# Reading the interface between a minibinder and a DUF924 protein

The surface that the binder covered on its target, a DUF924 domain-containing protein, was mostly helical, with nonpolar side chains interspersed among charged ones and loops at its edges. The binder, 69 residues long, met it with two helices and the loop between them. All structures and binding outcomes here were predicted computationally, not measured.

Target sequence: MTYQDILNFWFNEIDQELWFKKDDAFDQELLRRFGTVHTQAKNGELSQWRDCLEGCLAEIIVLDQFSRNLFRDKPEAFAYDGMALVLAQEAIRHFNVSDLPVEQQAFLYMPFMHSESLVIHEEALTLFAGEGLENNYAFELKHKVIIERFGRYPHRNQVLGRESTPEELEFLAGPDSSF

Starting binder sequence: QSDEGLTKKEKRARRMRKALMNVLEDMVAKGDERFILKAFVRFAKIFARKRGDPLLMKMTKEHQKKYGL

Folding the sequences together gives this model.
Amino acid sequence: MTYQDILNFWFNEIDQELWFKKDDAFDQELLRRFGTVHTQAKNGELSQWRDCLEGCLAEIIVLDQFSRNLFRDKPEAFAYDGMALVLAQEAIRHFNVSDLPVEQQAFLYMPFMHSESLVIHEEALTLFAGEGLENNYAFELKHKVIIERFGRYPHRNQVLGRESTPEELEFLAGPDSSF
Amino acid sequence: QSDEGLTKKEKRARRMRKALMNVLEDMVAKGDERFILKAFVRFAKIFARKRGDPLLMKMTKEHQKKYGL
């Protein structure tokens, strides 16, 4: 399994609507093909992928995106967000991210949007202000507003075993609580 | 016509206005909490002011009035 196999799958092989869709058949296919490489990524065994920007991006996608498909409604969906964020920060420090196509830049920056840190979300708005990322910027603003209000994503509380505050329970009871 | 002949900066501003208003409309359609809608509108106004984008300011105020925000 090479980092090029990950990038070809994510950007060329699948229909892009699957990126953000709940689809059990897609999740099972992803497990069958990439379950082993996900185990390698979570154990830090893919460090040689970090020799180039595309390798960094592939490792980030495995940790940030594939975890959400493989562990839907489980704590493991979020368990590697910190690792993906640090890899993204290091990739930005060592490479010119504008060398990637715009849609690939969006996925390299995605761990910033998934962070529960307000400081990171302030940085995320700067990153998504780049040319061609206008839709990602608008979604980042929506996410940042939630972090500004609660300091975390309340919809993750049940999955992570976190006790919700009264204000978070009121938010979760709203019509859009189907996160 | 309306988009060809624009500079890169003008095309970016047009895309950003579309993106911000589309996300606001989606939040309204989904029944998102009012505090999110109000905070989003406040940020969009701040963004319009900082960028010197009077069209974005106008669009944002129109949406604010339409939805009672």
């Amino acid at each position: 399994m090479t980092y090029q196999d990950i990038l070809n799958f994510w950007f060329n092989e699948i229909d892009q609507e699957l990126w953000f869709k709940k689809d059990d058949a897609f999740d099972q296919e992803l497990l069958r093909r990439f379950g082993t490489v996900h185990t390698q990524a979570k154990n830090g065994e893919l460090s040689q992928w970090r020799d180039c920007l595309e390798g960094c991006l592939a490792e980030i996608i495995v940790l940030d995106q594939f975890s959400r498909n493989l562990f839907r409604d489980k704590p493991e969906a979020f368990a590697y967000d910190g690792m993906a964020l640090v890899l993204a920060q290091e990739a930005i420090r060592h490479f010119n991210v504008s060398d990637l196509p715009v849609e690939q830049q969006a996925f390299l920056y995605m761990p910033f949007m998934h962070s529960e840190s307000l400081v990171i979300h302030e940085e995320a708005l700067t990153l998504f202000a780049g040319e061609g990322l206008e839709n990602n910027y608008a979604f980042e603003l929506k996410h940042k507003v939630i972090i500004e209000r609660f300091g975390r994503y309340p919809h993750r509380n049940q999955v992570l075993g976190r006790e919700s505050t009264p204000e978070e329970l009121e938010f979760l009871a709203g019509p859009d609580s189907s996160f | 016509q309306s988009d060809e002949g624009l500079t890169k900066k003008e095309k970016r501003a047009r895309r950003m206005r579309k993106a911000l208003m589309n996300v606001l409309e989606d939040m309204v359609a989904k029944g998102d909490e009012r505090f999110i809608l109000k905070a989003f509108v406040r940020f969009a106004k701040i963004f319009a002011r900082k960028r010197g984008d009077p069209l974005l300011m106008k669009m944002t105020k129109e949406h604010q009035k339409k939805y009672g925000l």

The binder's first helix ran from target Ala129 and Glu131 past Glu134 and Ala138 to Lys142. Its loop lay near target Phe171, and its second helix returned along Val145, Leu141 and Tyr137. Throughout, residues numbered above 100 belong to the target and the rest to the binder. Each mutant was made from, and compared with, the incumbent, meaning the best design so far.

## The connecting loop

The double substitution Asp32Leu and Glu33Trp was strongly disfavored by the calculation. In the starting loop, Asp32 formed a salt bridge with target Lys142, and Glu33 rested against Phe171. The mutant could not be placed reliably on the target, so there were no new contacts to read. Two bulky hydrophobic groups may have suited this partly charged region poorly, but neither could be blamed alone.

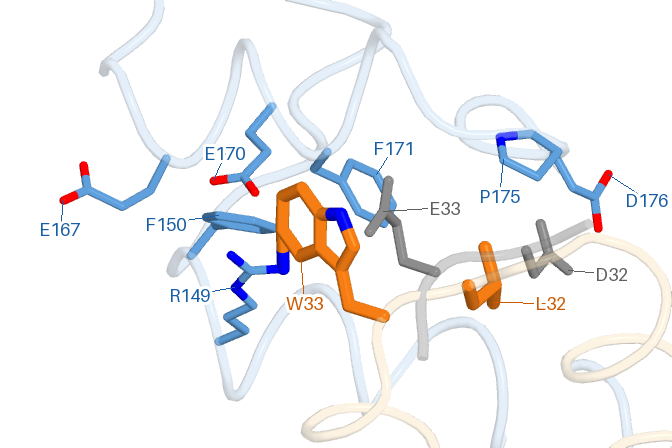
Asp32Leu and Glu33Trp near target Arg149, Phe171 and Asp176, with old side chains in gray, new ones in orange and target residues in blue. These views use one predicted model apiece and draw its polar contacts as dashes; the description keeps to bonds found in a majority of the models.

Asp32Lys left predicted binding about where it was. The aspartate had paired with target Lys142 but also sat near the like-charged Asp176. Lysine gave up the salt bridge, leaned against Asp176 and hydrogen-bonded to its backbone. Elsewhere, binder Leu20 reached Tyr137 and binder Arg42 paired with Glu148. Gains and losses may have cancelled, and the starting design remained the incumbent.

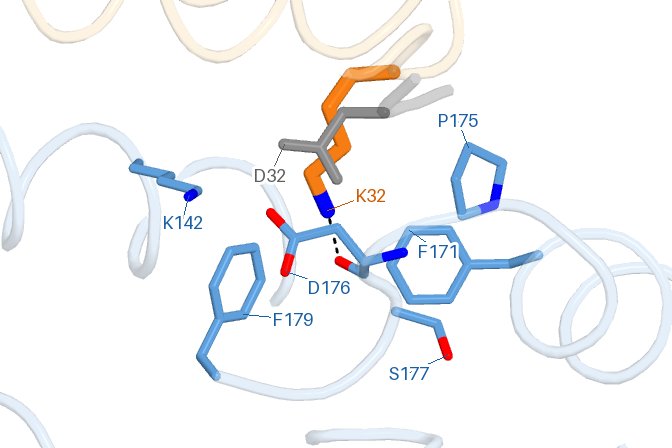
Asp32Lys with target Lys142, Phe171, Pro175 and Asp176.

## The helical faces around target Ala138

The calculation disfavored Ala19Val, in the first helix. Valine touched the same target residues as alanine, Glu134 and Asn135, while nearby binder Val23 lost contact with Phe139. New contacts from binder Phe35 to Val145 and from Arg42 to Glu148 did not compensate. Valine branches close to the backbone and suits helices less well than alanine, so it may have fitted this close approach awkwardly.

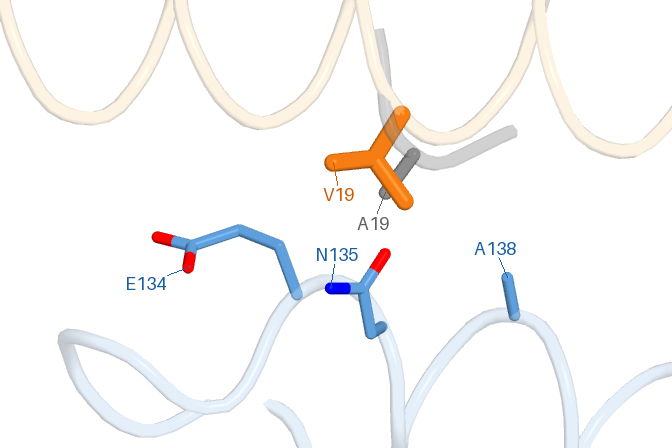
Ala19Val with target Glu134, Asn135 and Ala138.

Leu20Arg and Phe40Tyr, one in each helix, were disfavored as a pair. Leu20 had lain against target Ala138, whereas arginine hydrogen-bonded to the backbone of Ala129. Tyrosine kept the contact of Phe40 with Leu141 and added Ala138. The whole binder shifted, and its Arg15 and Met16 lost their contacts with Glu134. Putting a long, charged side chain at a nonpolar contact could have caused the movement, although the two substitutions were not tested separately.

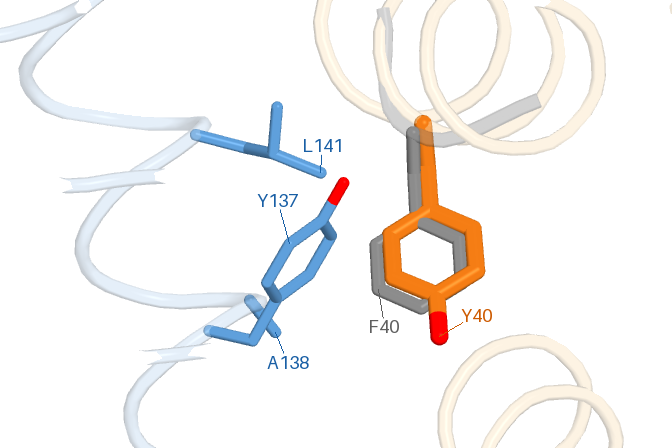
Phe40Tyr with target Tyr137, Ala138 and Leu141, the old binder superimposed on the new pose.

A mutant combining Ala19Asp and Val23Leu was heavily disfavored. These positions lay one turn apart in the first helix, with Ala19 against target Glu134 and Asn135, and Val23 against Ala138 and Phe139. No dependable model of the new complex emerged. Repulsion between aspartate and Glu134 was one plausible cause, and crowding by the larger leucine another. The starting design was still the incumbent.

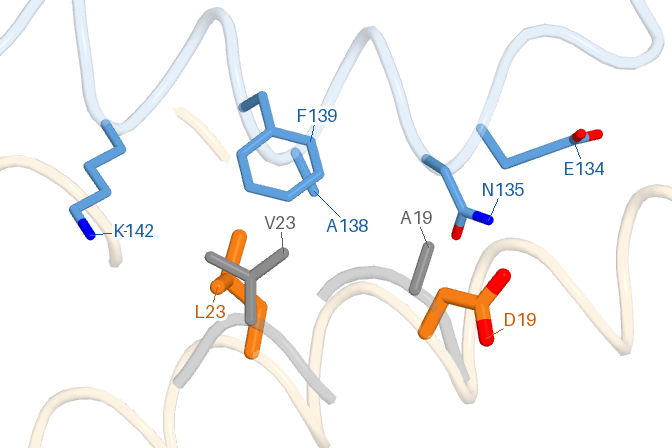
Ala19Asp and Val23Leu with target Glu134, Asn135, Ala138 and Phe139.

## Along the second helix

Phe43Glu was strongly favored by the calculation and became the incumbent. Phenylalanine had contacted only target Leu141. Glutamate kept that contact and added a salt bridge to Lys144, despite lying near the like-charged Glu148. Its short hydrocarbon stem and charged tip apparently matched a site where a nonpolar residue bordered a positive one.

Binder Phe40 also gained contact with Lys142, and Arg42 formed a salt bridge with Glu148. That bridge had appeared with Asp32Lys and Ala19Val without any net benefit, so it was unlikely to explain the gain alone.

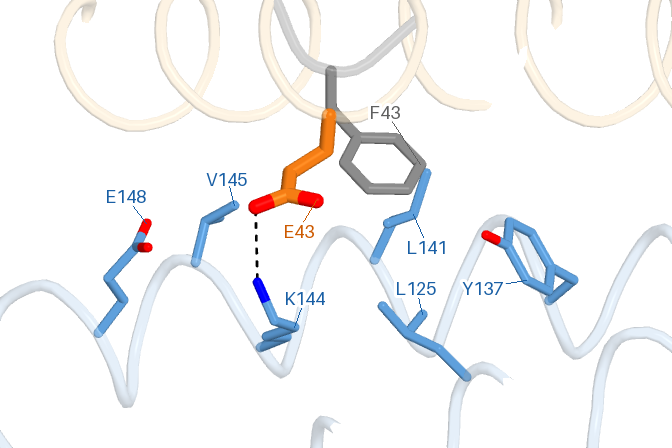
Phe43Glu with target Leu141, Lys144 and Glu148.

Near the beginning of the same helix, Phe35Leu was favored and was carried forward with Glu43. The aromatic ring had touched target Arg149, Phe150 and Phe171, while leucine touched only Arg149. Its neighbors in the binder, however, gained: Glu33 formed a salt bridge with Arg149, and Ile36 settled against the same arginine. The smaller side chain may have made room for them, a reason to look beyond the substituted residue when judging a mutant.

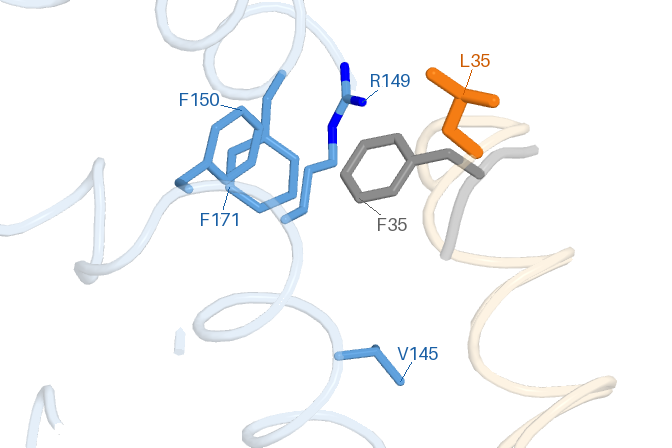
Phe35Leu with target Val145, Arg149, Phe150 and Phe171.

## Along the first helix

With Val23Asp, the calculation strongly disfavored the mutant. In the incumbent, valine nestled against target Ala138 and Lys142. Aspartate retained only Ala138 and made no salt bridge with the lysine. A carboxylate is costly to remove from water unless it finds a polar partner, which probably made it a poor replacement for a nonpolar contact. Having an opposite charge nearby was not enough.

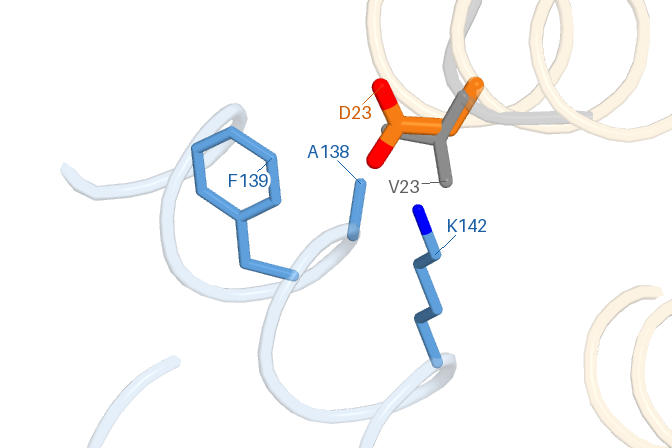
Val23Asp with target Ala138, Phe139 and Lys142.

Arg15Lys was neither favored nor disfavored, and arginine stayed. Lysine preserved the contact with target Glu134 but not the salt bridge. Elsewhere, binder Glu33 gained packing against Arg149, and binder Arg51 hydrogen-bonded to the backbone of Ala129. Either these additions offset the loss, or the bridge contributed little, as is common for ion pairs exposed to water.

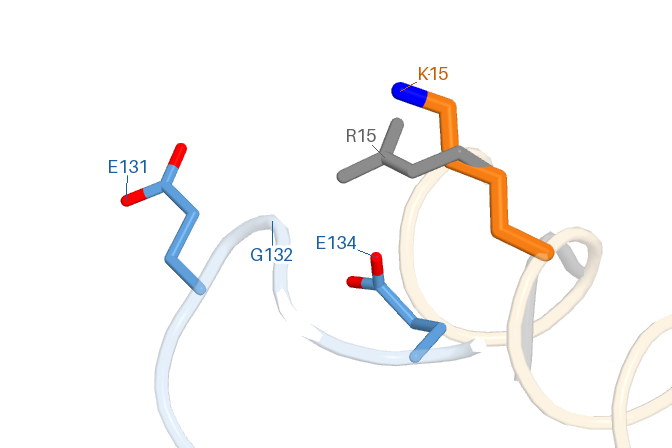
Arg15Lys with target Glu131, Gly132 and Glu134.

## The loop beside target Arg149

The loop substitution Glu33His was disfavored by the calculation. Glutamate had paired with target Arg149 and touched Phe171, though it also lay near the negative Glu170. Histidine contacted Glu170 and Phe171, removing the like-charge pairing but losing the salt bridge. The result suggested that attraction to Arg149 outweighed any repulsion from Glu170.

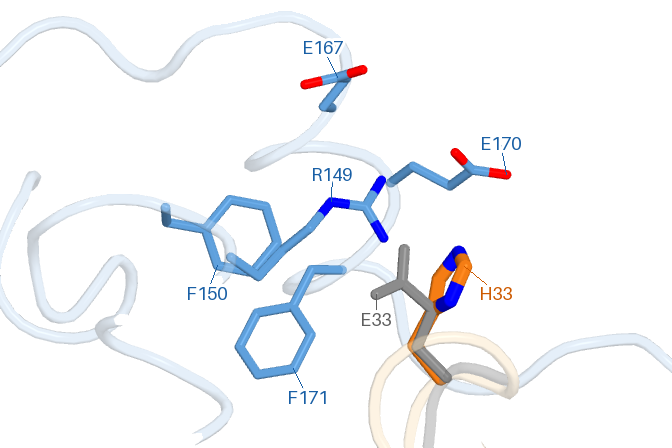
Glu33His with target Arg149, Glu170 and Phe171.

At the same position, Glu33Asp came out about level with the incumbent. Aspartate kept both the salt bridge to target Arg149 and the contact with Phe171, and was no longer close to Glu170. Read alongside the histidine mutant, this implied that negative charge mattered more here than side-chain length. Glu33 was retained.

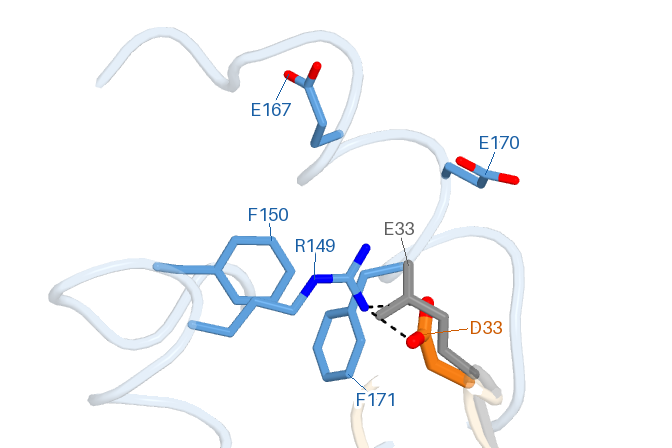
Glu33Asp with target Arg149, Glu170 and Phe171.

## Both helices, from target Ala129 to Lys144

The calculation favored Arg12His together with Phe47Thr, and both entered the incumbent. In the first helix, histidine kept arginine's hydrogen bond to the backbone of target Ala129 and its contacts with Gly130 and Glu131, while adding packing and a hydrogen bond to Glu134. In the second, threonine stayed against Tyr137 and hydrogen-bonded to it, which phenylalanine had not done.

Binder Asp32 meanwhile lost its salt bridge to Lys142. The new hydrogen bonds offered a reasonable explanation for the net gain, but the credit could not be divided between the substitutions.

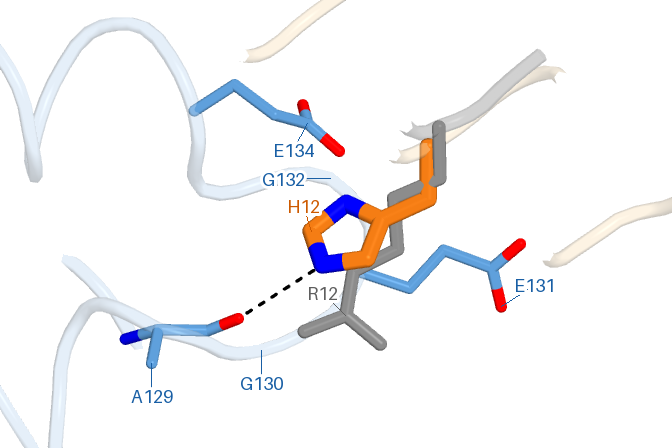
Arg12His with target Ala129, Gly130, Glu131 and Glu134.

Glu43Phe, which restored the starting residue, was strongly disfavored. It removed the glutamate that had touched target Leu141 and paired with Lys144, and the binder's placement became too uncertain to interpret. The calculation had thus preferred glutamate by a wide margin in two sequence backgrounds, supporting the inference that the pairing with Lys144 mattered.

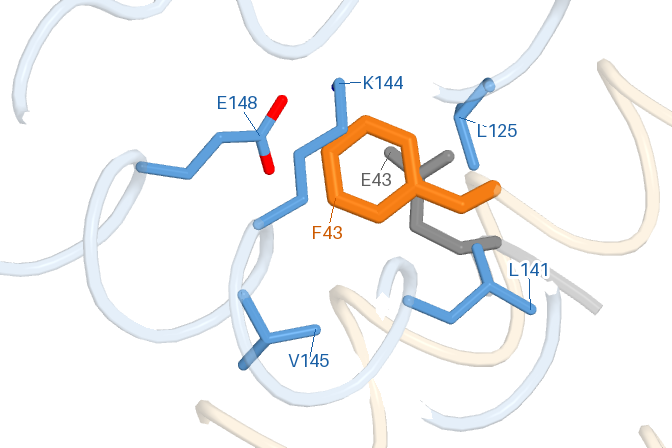
Glu43Phe with target Leu141, Lys144 and Glu148.

In the first helix, Met16Tyr was disfavored by a wide margin. Methionine had fitted against target Glu134 and Tyr137. Tyrosine left Tyr137 and contacted Ala129, Gly130 and Glu134, and the binder moved on the surface. Although new contacts formed elsewhere, binder His12 lost its hydrogen bonds to Ala129 and Glu134. The rigid ring probably could not occupy the space that flexible methionine had filled, and Met16 stayed.

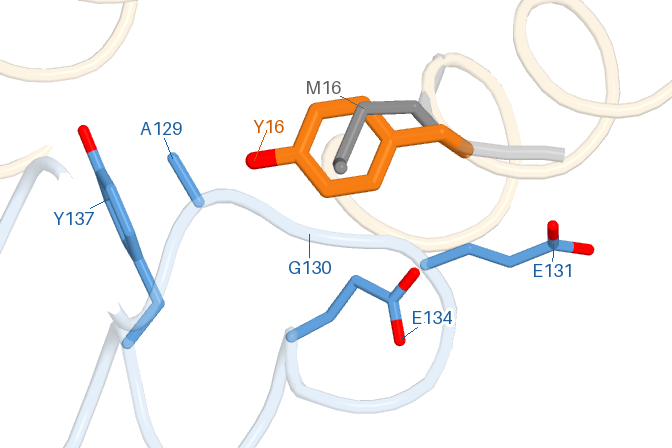
Met16Tyr with target Ala129, Gly130, Glu134 and Tyr137, the old binder superimposed on the new pose.

## Opposite ends of the interface

Arg15Ser made no appreciable difference to the calculation and was not kept. In this incumbent, arginine formed salt bridges with target Glu131 and Glu134, whereas serine merely touched Glu134. As with lysine earlier, losing the ion pairing had little predicted cost, suggesting that position 15 contributed less than its contacts implied.

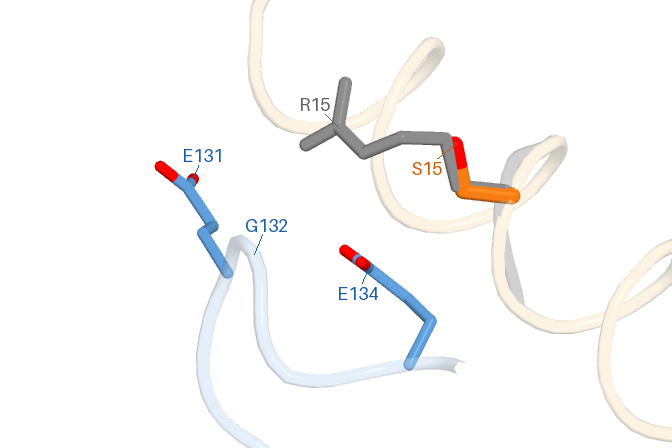
Arg15Ser with target Glu131, Gly132 and Glu134.

The calculation was roughly indifferent to Ile36Ser, in the second helix, so the incumbent stood. Isoleucine had lain among target Val145, Ile146, Arg149 and Phe171, while serine only grazed the last two. Binder Leu20 gained contact with Leu141, but binder Asp26 and Lys30 approached like charges on Asp176 and Lys142, respectively. The contacts did not explain why so much packing could be lost so cheaply.

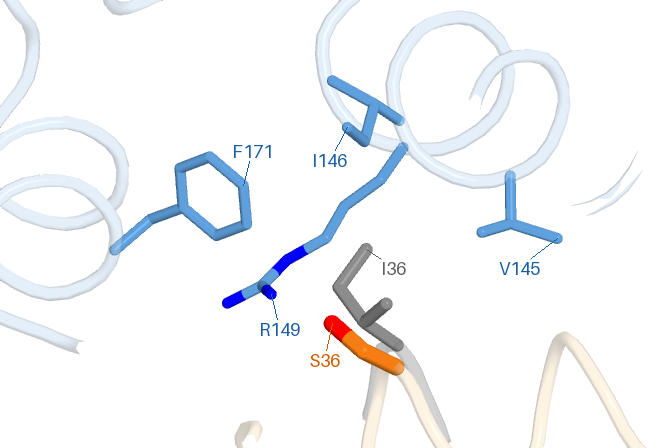
Ile36Ser with target Val145, Ile146, Arg149 and Phe171.

## The interface as a whole

The best design carried Arg12His, Phe35Leu, Phe43Glu and Phe47Thr. The calculation strongly favored it over the starting design and modelled its interface with confidence.

Final binder sequence: QSDEGLTKKEKHARRMRKALMNVLEDMVAKGDERLILKAFVREAKITARKRGDPLLMKMTKEHQKKYGL

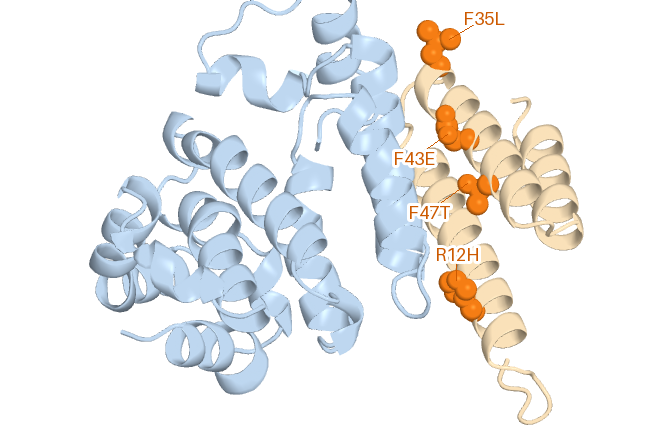
The final complex, with the target in pale blue, the binder in pale orange and the side chains that differ from the start as orange spheres.

The predictions favored a binder with a nonpolar center and well-placed acidic side chains. The clearest preference was for glutamate at position 43, against target Leu141 and Lys144. Near target Arg149, they favored leucine over phenylalanine at 35 and an acid at 33, with glutamate and aspartate about equal. At the other end, histidine at 12 and threonine at 47 were favored as a pair, offering hydrogen bonds to Glu134 and Tyr137.

In the center, the preferred design kept flexible Met16, small Ala19 and nonpolar Val23, along with Leu20 and Phe40, which were only changed together. Positions 15, 32 and 36 tolerated the single substitutions tried. The changes to avoid, by these predictions, were tyrosine at 16, valine at 19, aspartate at 23, and loss of the negative charges at 33 and 43 that faced target Arg149 and Lys144.